# Fitting a nanobody to an mRNA interferase

A surface that mixes nonpolar and charged groups poses a problem: a binder must cover the hydrocarbon without leaving polar atoms cut off from both water and a partner. This site, on an mRNA interferase from the Terrabacteria group, is such a mixture, spread over loop, strand and helix. The binder is a nanobody whose recognition loops are called CDR1, CDR2 and CDR3. All structures and binding effects described here are computed, not measured.

Target sequence: MRRGEIRWADLDPGRGAESNKRRPAVIVSNDGANTTAARLGRGVITVVPVTSNIDRVYPFQVLLPSATTGLAHDSKAQAEQVRSIAGERVGSLIGTVTGVQLAALDEALRLHLAL

Starting nanobody: QVQLVESGGGLVQAGGSLRLSCAASGRTFLLQVMGWFRQAPGKEREIVGAIIPVAGSTYYADSVRGRVTISRDYAQNTVYLQMNSLKPEDTAVYYCAASYVYRRGRPYLPDEYTYWGQGTQVTVSS

The two are predicted to dock like this:
Amino acid sequence: MRRGEIRWADLDPGRGAESNKRRPAVIVSNDGANTTAARLGRGVITVVPVTSNIDRVYPFQVLLPSATTGLAHDSKAQAEQVRSIAGERVGSLIGTVTGVQLAALDEALRLHLAL
Amino acid sequence: QVQLVESGGGLVQAGGSLRLSCAASGRTFLLQVMGWFRQAPGKEREIVGAIIPVAGSTYYADSVRGRVTISRDYAQNTVYLQMNSLKPEDTAVYYCAASYVYRRGRPYLPDEYTYWGQGTQVTVSS
């Protein structure tokens, strides 16, 4: 796992008979932390969820075209929904954001977090 | 705040080419869309094309499709409009515009853009 990878992630717990919702997410935790979590099989990974709803894209979000990312649809990363999840909730690789996309995501995070 | 400065306008003969530049400064990392508009005397401002700077995806008005290309230098915060096969009907003031919010299906609307340059005159002689 490395920063900028897009992976399937289990972001929502199920409710009763409903299945857990699995969504694409961009890994944004540093690679030192990512490597430790993978090696130990535990710990947390910080991710930015991805959605295919791109009707509006705000400054704290980054458009991710399917052609450059491996996503099934043109999508957006929602930096305002950044969250920590257990490392075991991180699934298979979909793709990797470009350097430009990752730089834009860094700025979206700084904007949202007032850093 | 974002400031936009157009350059590269001028007088050109029909069939010729021009490249316009739009230099953006300020909080440019917030921009989700940039557009090129034009306004001929007595006409409404109309879209020429738009680009999503991070993605590089482009949109073109039907009236100019195949004759114009929008590209960007993301590191320099500059967007270009290459115009080829120019016609007298392309004579207008060309404006660069930008917005913090992209709305799918709406990049052709001037009202979707918050920041505007001063414009650069393009004159195509017959």
């Amino acid at each position: 796992m490395r920063r900028g990878e897009i992976r399937w992630a289990d972001l929502d717990p199920g409710r009763g008979a409903e299945s857990n919702k699995r969504r694409p997410a961009v890994i944004v935790s540093n690679d030192g932390a990512n490597t430790t979590a993978a090696r130990l099989g535990r710990g947390v990974i910080t991710v930015v969820p991805v959605t295919s709803n791109i009707d509006r894209v705000y400054p704290f979000q980054v458009l991710l075209p399917s052609a450059t990312t491996g996503l099934a649809h043109d999508s957006k990363a929602q930096a305002e929904q950044v969250r920590s999840i257990a490392g075991e909730r991180v699934g298979s690789l979909i793709g990797t954001v470009t350097g430009v996309q990752l730089a834009a995501l860094d700025e979206a995070l700084r904007l949202h977090l007032a850093l | 705040q974002v400031q936009l400065v157009e350059s590269g306008g001028g007088l050109v003969q029909a069939g010729g080419s021009l490249r316009l530049s739009c230099a953006a400064s300020g909080r440019t990392f917030l921009l989700q869309v940039m557009g090129w508009f034009r306004q001929a005397p007595g006409k409404e401002r109309e879209i020429v094309g738009a680009i999503i700077p991070v993605a590089g995806s482009t949109y073109y008005a039907d009236s100019v499709r195949g004759r114009v290309t929008i590209s960007r230098d993301y590191a320099q915060n500059t967007v270009y409009l290459q115009m080829n096969s120019l016609k007298p009907e392309d004579t207008a003031v060309y404006y660069c515009a930008a917005s913090y919010v992209y709305r799918r299906g709406r990049p052709y609307l001037p009202d979707e853009y918050t920041y505007w340059g001063q414009g650069t005159q393009v004159t195509v002689s017959s």

Residues are numbered sequentially along each chain, not by an antibody scheme. Every replacement is in the binder, and each variant is built from, and compared with, the best design so far.

## Phe29→Leu + Gln32→Asn + Tyr102→Trp

This variant scores far below the starting design. In CDR1, Leu29 loses phenylalanine's contact with target Glu107. Gln32 touches target Val57 and Tyr58 and hydrogen-bonds to the backbone of Tyr58 and Gln61, whereas the shorter Asn32 holds no steady contact. In CDR3, Trp102 keeps the backbone bond to target Val57 and adds contact with Ile54. The lost hydrogen bonds are a plausible cause, but the three replacements cannot be separated.

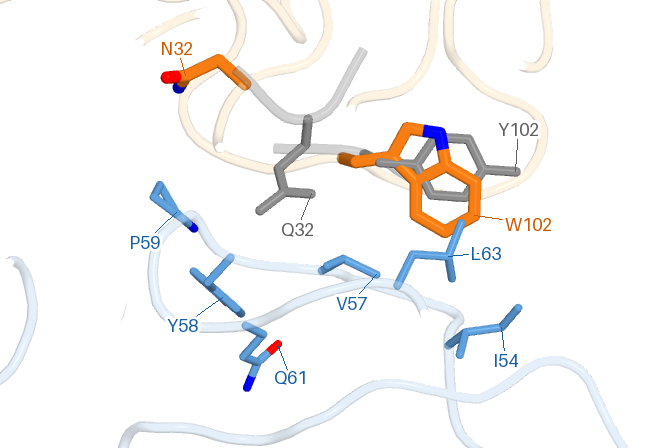
Tyr102→Trp and Gln32→Asn near target Ile54, Val57, Tyr58 and Gln61, with old side chains gray, new ones orange and target residues blue. Throughout, dashed lines are the polar contacts of just the one model drawn; the discussion ignores those that don't recur across predictions.

## Leu30→Phe + Val101→Ile + Tyr102→Val

Together these score far below the starting design. Originally, binder Leu30 lies against target Pro59 and Leu111, Val101 against Tyr58, and Tyr102 against Val57. The variant cannot be placed reliably on the target, so its contacts offer no explanation.

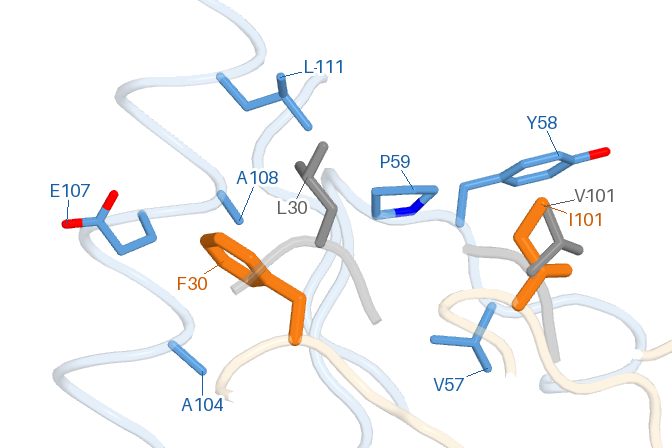
Leu30→Phe and Val101→Ile with target Tyr58, Pro59, Glu107 and Leu111.

## Leu30→Phe + Tyr100→Ser + Arg103→Tyr

The variant scores far below the starting design, again without a dependable binding geometry. It alters the binder's Leu30 and Tyr100, which both touch target Pro59, and its Arg103, beside target Arg56. Phe30 is common to both unplaced variants, which casts suspicion on it without isolating it.

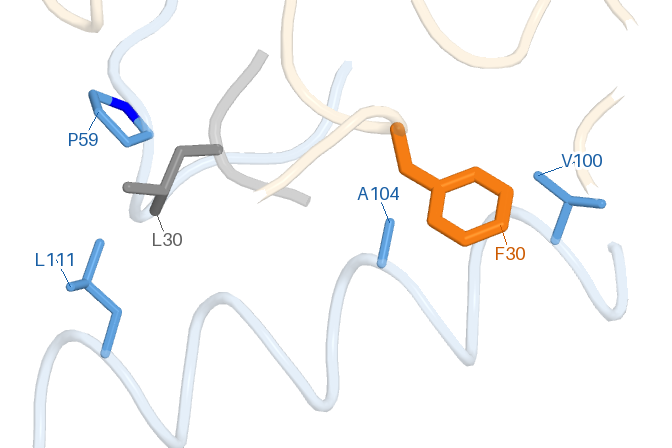
Leu30→Phe near target Pro59 and Leu111, with the variant laid onto the earlier design's pose.

## Pro53→Ala

Alanine scores above proline, and this becomes the best design so far. Neither residue at this CDR2 position makes a steady target contact. Nearby, binder Val54 trades target Ala104 for Val100, and binder Ile52 leaves target Leu63. Proline's ring restricts the backbone, so removing it may let the loop settle more comfortably.

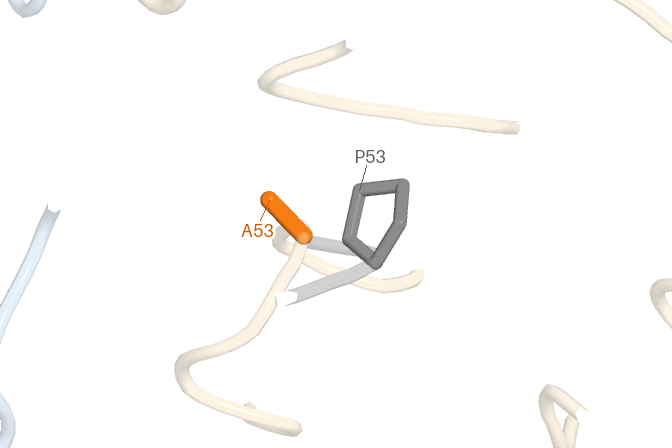
Pro53→Ala, with no target residue close enough to be drawn.

## Arg27→Met

This replacement scores far below the best design so far. In that design, Arg27 of CDR1 forms a salt bridge with Glu107 on a target helix. Methionine is long but uncharged and finds no steady partner, while binder Phe29 loses target Ala103 and Ala104. The charge pair may help position the loop.

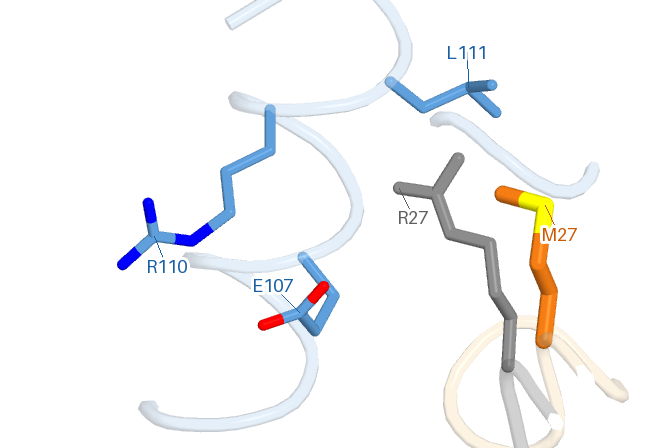
Arg27→Met beside target Glu107, Arg110 and Leu111.

## Arg104→Gly

Glycine scores far below arginine. Arg104, in CDR3, lies against target Ile54 and Asp55 and holds Asp55 through both a salt bridge and a backbone-to-backbone hydrogen bond. Gly104 only grazes Asp55. It lacks a side chain, and its flexibility may make the backbone bond harder to maintain.

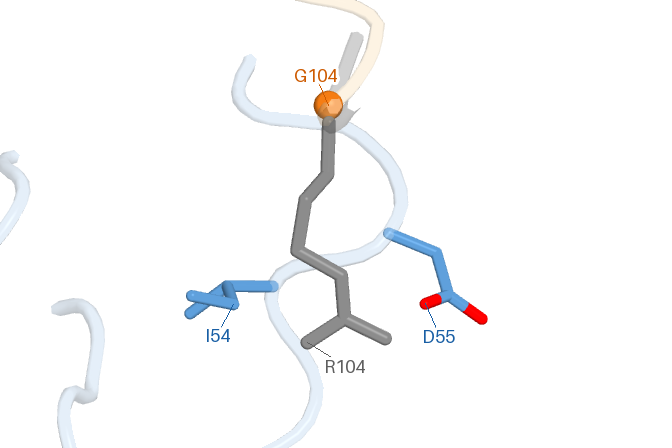
Arg104→Gly beside target Ile54 and Asp55.

## Arg104→Pro

Proline also scores far below arginine. It preserves contact with target Ile54 and Asp55, but both the salt bridge and the backbone bond disappear. Proline has neither a charge nor a backbone NH, so the result suggests that covering this spot cannot substitute for polar pairing.

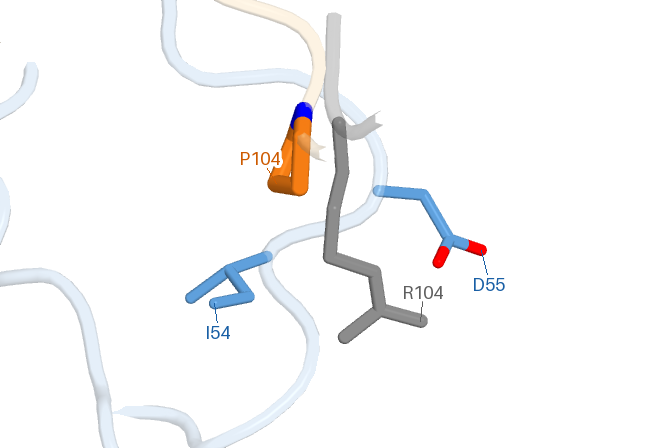
Arg104→Pro beside target Ile54 and Asp55.

## Phe29→Leu

Made alone, this replacement scores above the best design so far and is carried forward with Ala53. Binder Phe29 touches target Ala103, Ala104 and Glu107, and leucine keeps all but Ala104. The smaller side chain may sit more easily against the helix, though the contacts show no obvious gain. Leu29 also appeared in an earlier variant that scored far below the start, a reminder that a combination's result cannot be assigned to each member.

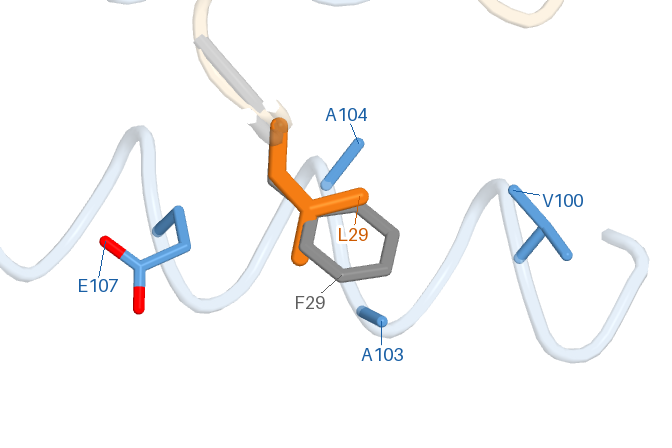
Phe29→Leu against target Ala103, Ala104 and Glu107.

## Val54→Ala + Ala55→Gly + Tyr100→Met

The combination scores above the best design so far, and all three replacements are kept. In CDR2, Ala54 stays against target Val100, and its backbone now hydrogen-bonds to target Gln101, which valine merely touched. Gly55 gives up alanine's contact with target Leu63 and only brushes Pro65 and Thr68.

In CDR3, Met100 takes over tyrosine's contact with target Pro59, which binder Val101 gains and binder Leu30 loses. Smaller CDR2 side chains may let the backbone approach its partner, but no replacement can be credited individually.

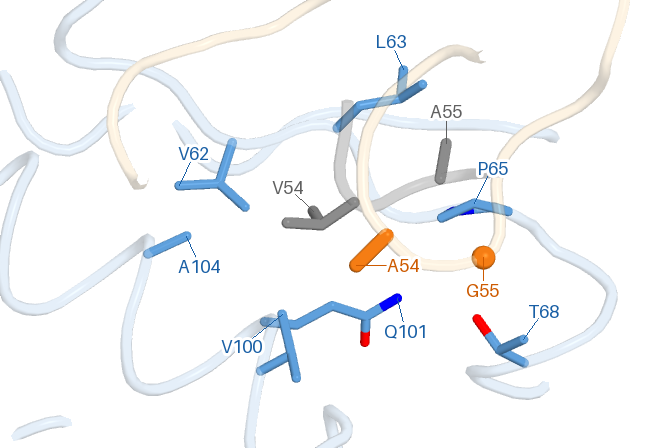
Val54→Ala and Ala55→Gly near target Leu63, Pro65, Val100 and Gln101.

## Gln32→Tyr

Tyrosine scores far below glutamine, and the variant has no trustworthy placement. Binder Gln32 touches target Val57 and bonds to the backbone of Tyr58 and Gln61. Taken with the earlier Asn32, this suggests a need for an amide of the right reach, which neither a shorter side chain nor a bulky ring supplies.

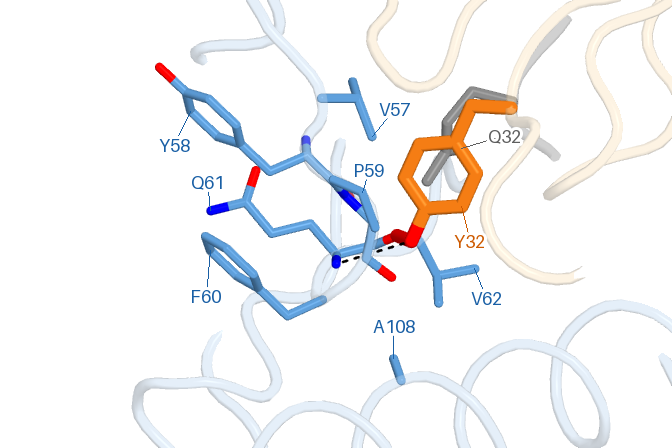
Gln32→Tyr among target Val57, Tyr58, Pro59 and Gln61.

## Gly55→Tyr + Arg103→Lys + Arg104→Tyr

These replacements score far below the best design so far. Binder Tyr55 reaches well beyond glycine, touching target Leu63 and Pro65 and hydrogen-bonding to Asp74, but binder Ala54 loses target Val100 and its bond to Gln101. Lys103, like arginine, sits against the positive target Arg56. Tyr104 keeps the backbone bond to target Asp55 while losing the salt bridge and the Ile54 contact. The losses in either loop could outweigh the new contacts.

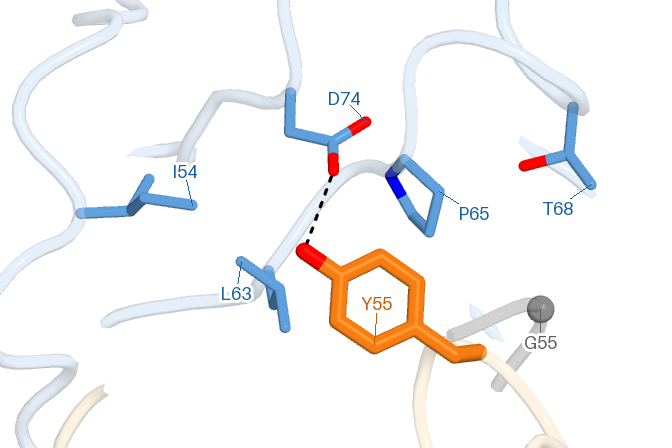
Gly55→Tyr near target Leu63, Pro65, Thr68 and Asp74.

## Leu30→His

Histidine scores far below leucine, although both touch target Glu107 and Leu111 from this CDR1 position. The salt bridge from binder Arg27 to Glu107 is lost, as is the contact of binder Ala54 with target Val100. A flat, polar ring probably suits Leu111 poorly and may disturb the neighboring charge pair.

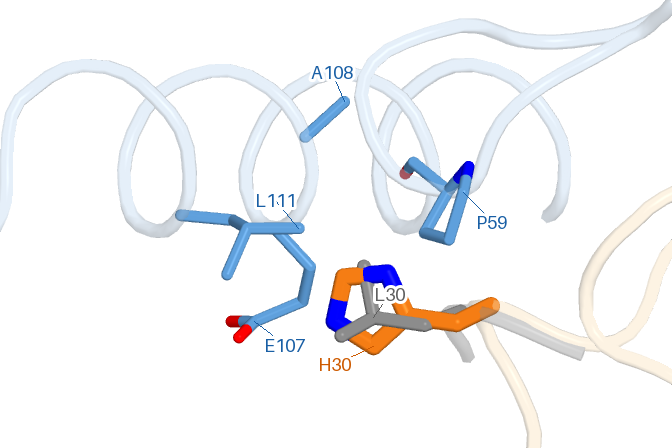
Leu30→His near target Pro59, Glu107 and Leu111.

## Leu30→Gly

Removing the side chain gives a variant that scores far below the best design so far. Gly30 leaves target Glu107 and Leu111 and only skims Pro59. The binder also loses its Arg27 salt bridge, Leu29's contact with target Ala103, and Ala54's bond to target Gln101. Leucine's bulk thus seems to support contacts beyond its own.

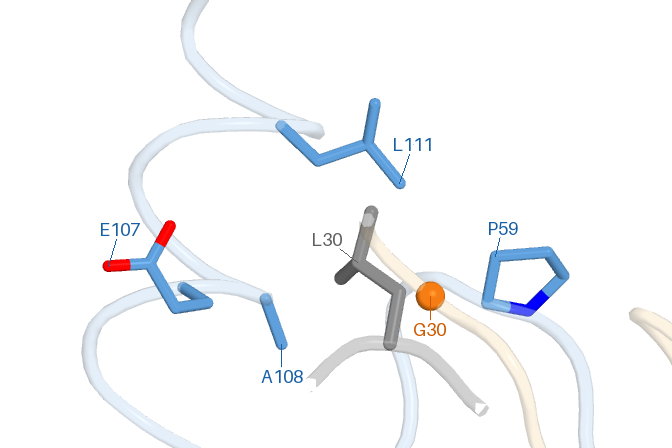
Leu30→Gly near target Pro59, Glu107 and Leu111.

## Tyr102→Leu

The variant scores about level with the best design so far, so Tyr102 stays. Leucine retains both the contact with target Val57 and the backbone-to-backbone bond to it. That bond involves no side-chain atoms, which may explain why the aromatic ring is dispensable.

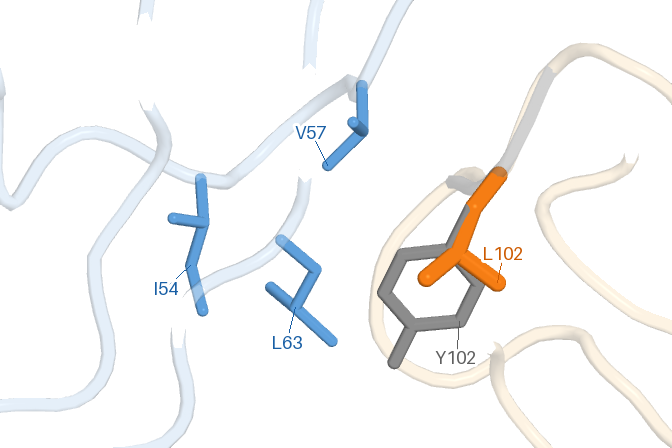
Tyr102→Leu near target Ile54, Val57 and Leu63.

## Leu30→Ile

Isoleucine scores below leucine, a smaller drop than with histidine or glycine. It keeps target Glu107 but touches Pro59 in place of Leu111, while binder Val101 moves from target Pro59 to Tyr58. The two isomers branch at different carbons, so shape appears to matter as well as nonpolar character.

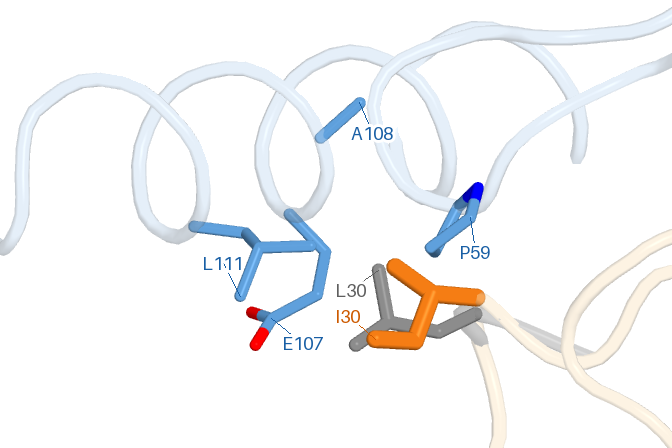
Leu30→Ile near target Pro59, Glu107 and Leu111.

## Arg103→Gly

Glycine scores about the same as arginine and is not adopted. Binder Arg103 lies against target Arg56 despite their like charges, whereas Gly103 hardly meets Asp55 or Arg56. Binder Glu112 now forms a salt bridge with Arg56, but binder Arg106 brings another positive charge close. These gains and losses may roughly cancel.

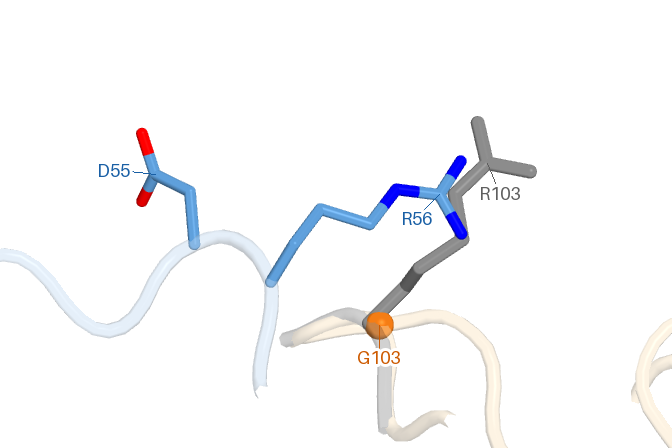
Arg103→Gly beside target Asp55 and Arg56.

## Leu29→Ile

This variant scores below the best design so far. Ile29 keeps leucine's contacts with target Ala103 and Glu107 and adds Ala104, but binder Leu30 loses target Leu111. Branching next to the backbone may shift CDR1 at its neighbor's expense.

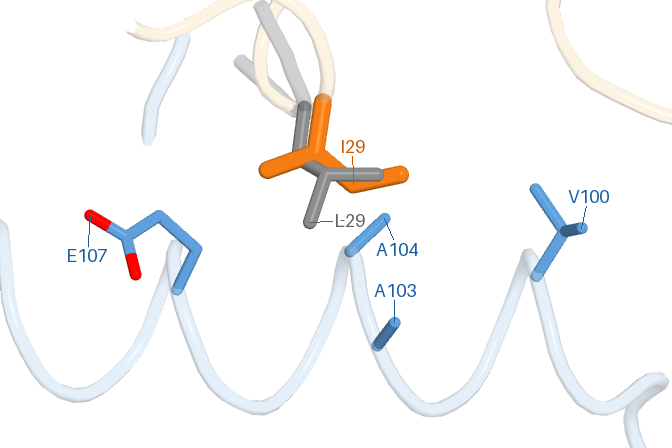
Leu29→Ile against target Ala103, Ala104 and Glu107.

## Arg27→Leu

Leucine scores below arginine, which is retained. The salt bridge to target Glu107 disappears, and no steady contact replaces it. As with methionine, the missing charge is the likely cause, though the contacts do not explain why the drop is smaller here.

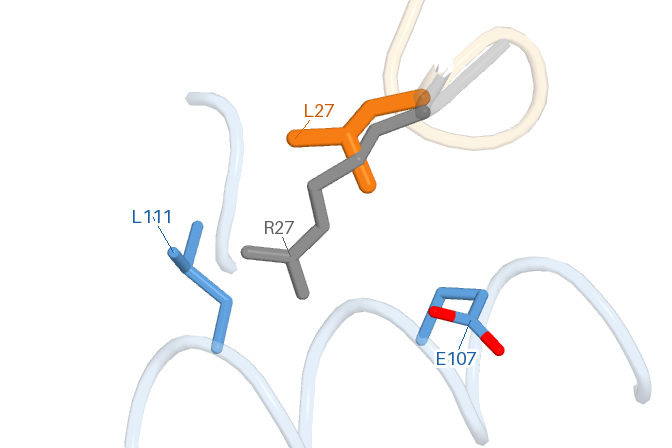
Arg27→Leu near target Glu107 and Leu111.

## The resulting design

The best design overall carries Phe29→Leu + Pro53→Ala + Val54→Ala + Ala55→Gly + Tyr100→Met. It scores far above the starting nanobody, and its interface is predicted with confidence.

Final nanobody: QVQLVESGGGLVQAGGSLRLSCAASGRTLLLQVMGWFRQAPGKEREIVGAIIAAGGSTYYADSVRGRVTISRDYAQNTVYLQMNSLKPEDTAVYYCAASMVYRRGRPYLPDEYTYWGQGTQVTVSS

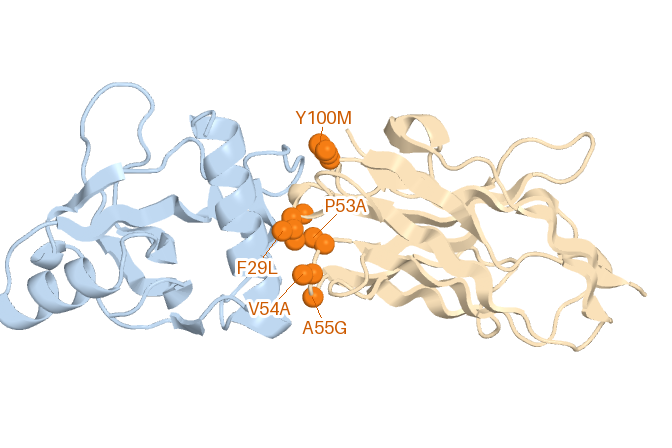
The whole final complex, with the target pale blue, the binder pale orange and side chains that differ from the start as orange spheres.

## What this target asks of a binder

The predictions favor positive side chains opposite two target carboxylates: binder Arg27 at Glu107 and binder Arg104 at Asp55. They also favor hydrogen bonds to the target's exposed backbone, from the side chain of binder Gln32 to Tyr58 and Gln61, and from the backbone of binder residues 102 and 104 to Val57 and Asp55. Tyrosine and leucine serve about equally at binder position 102, as do arginine and glycine at 103.

Against the target helix bearing Ala103, Glu107 and Leu111, leucine is the best residue tried at both binder positions 29 and 30. In CDR2, the predictions favor alanine over proline at 53. Small residues at 54 and 55, with the backbone of 54 bonding to target Gln101, are supported only as a set with binder Met100, which covers target Pro59.

The changes to avoid, by these predictions, are uncharged residues at binder positions 27 and 104, a shorter or bulkier residue at 32, isoleucine at 29 or 30, and glycine or a ring at 30. Added contact appears to be a poor trade when it costs a salt bridge, a hydrogen bond or a neighbor's fit.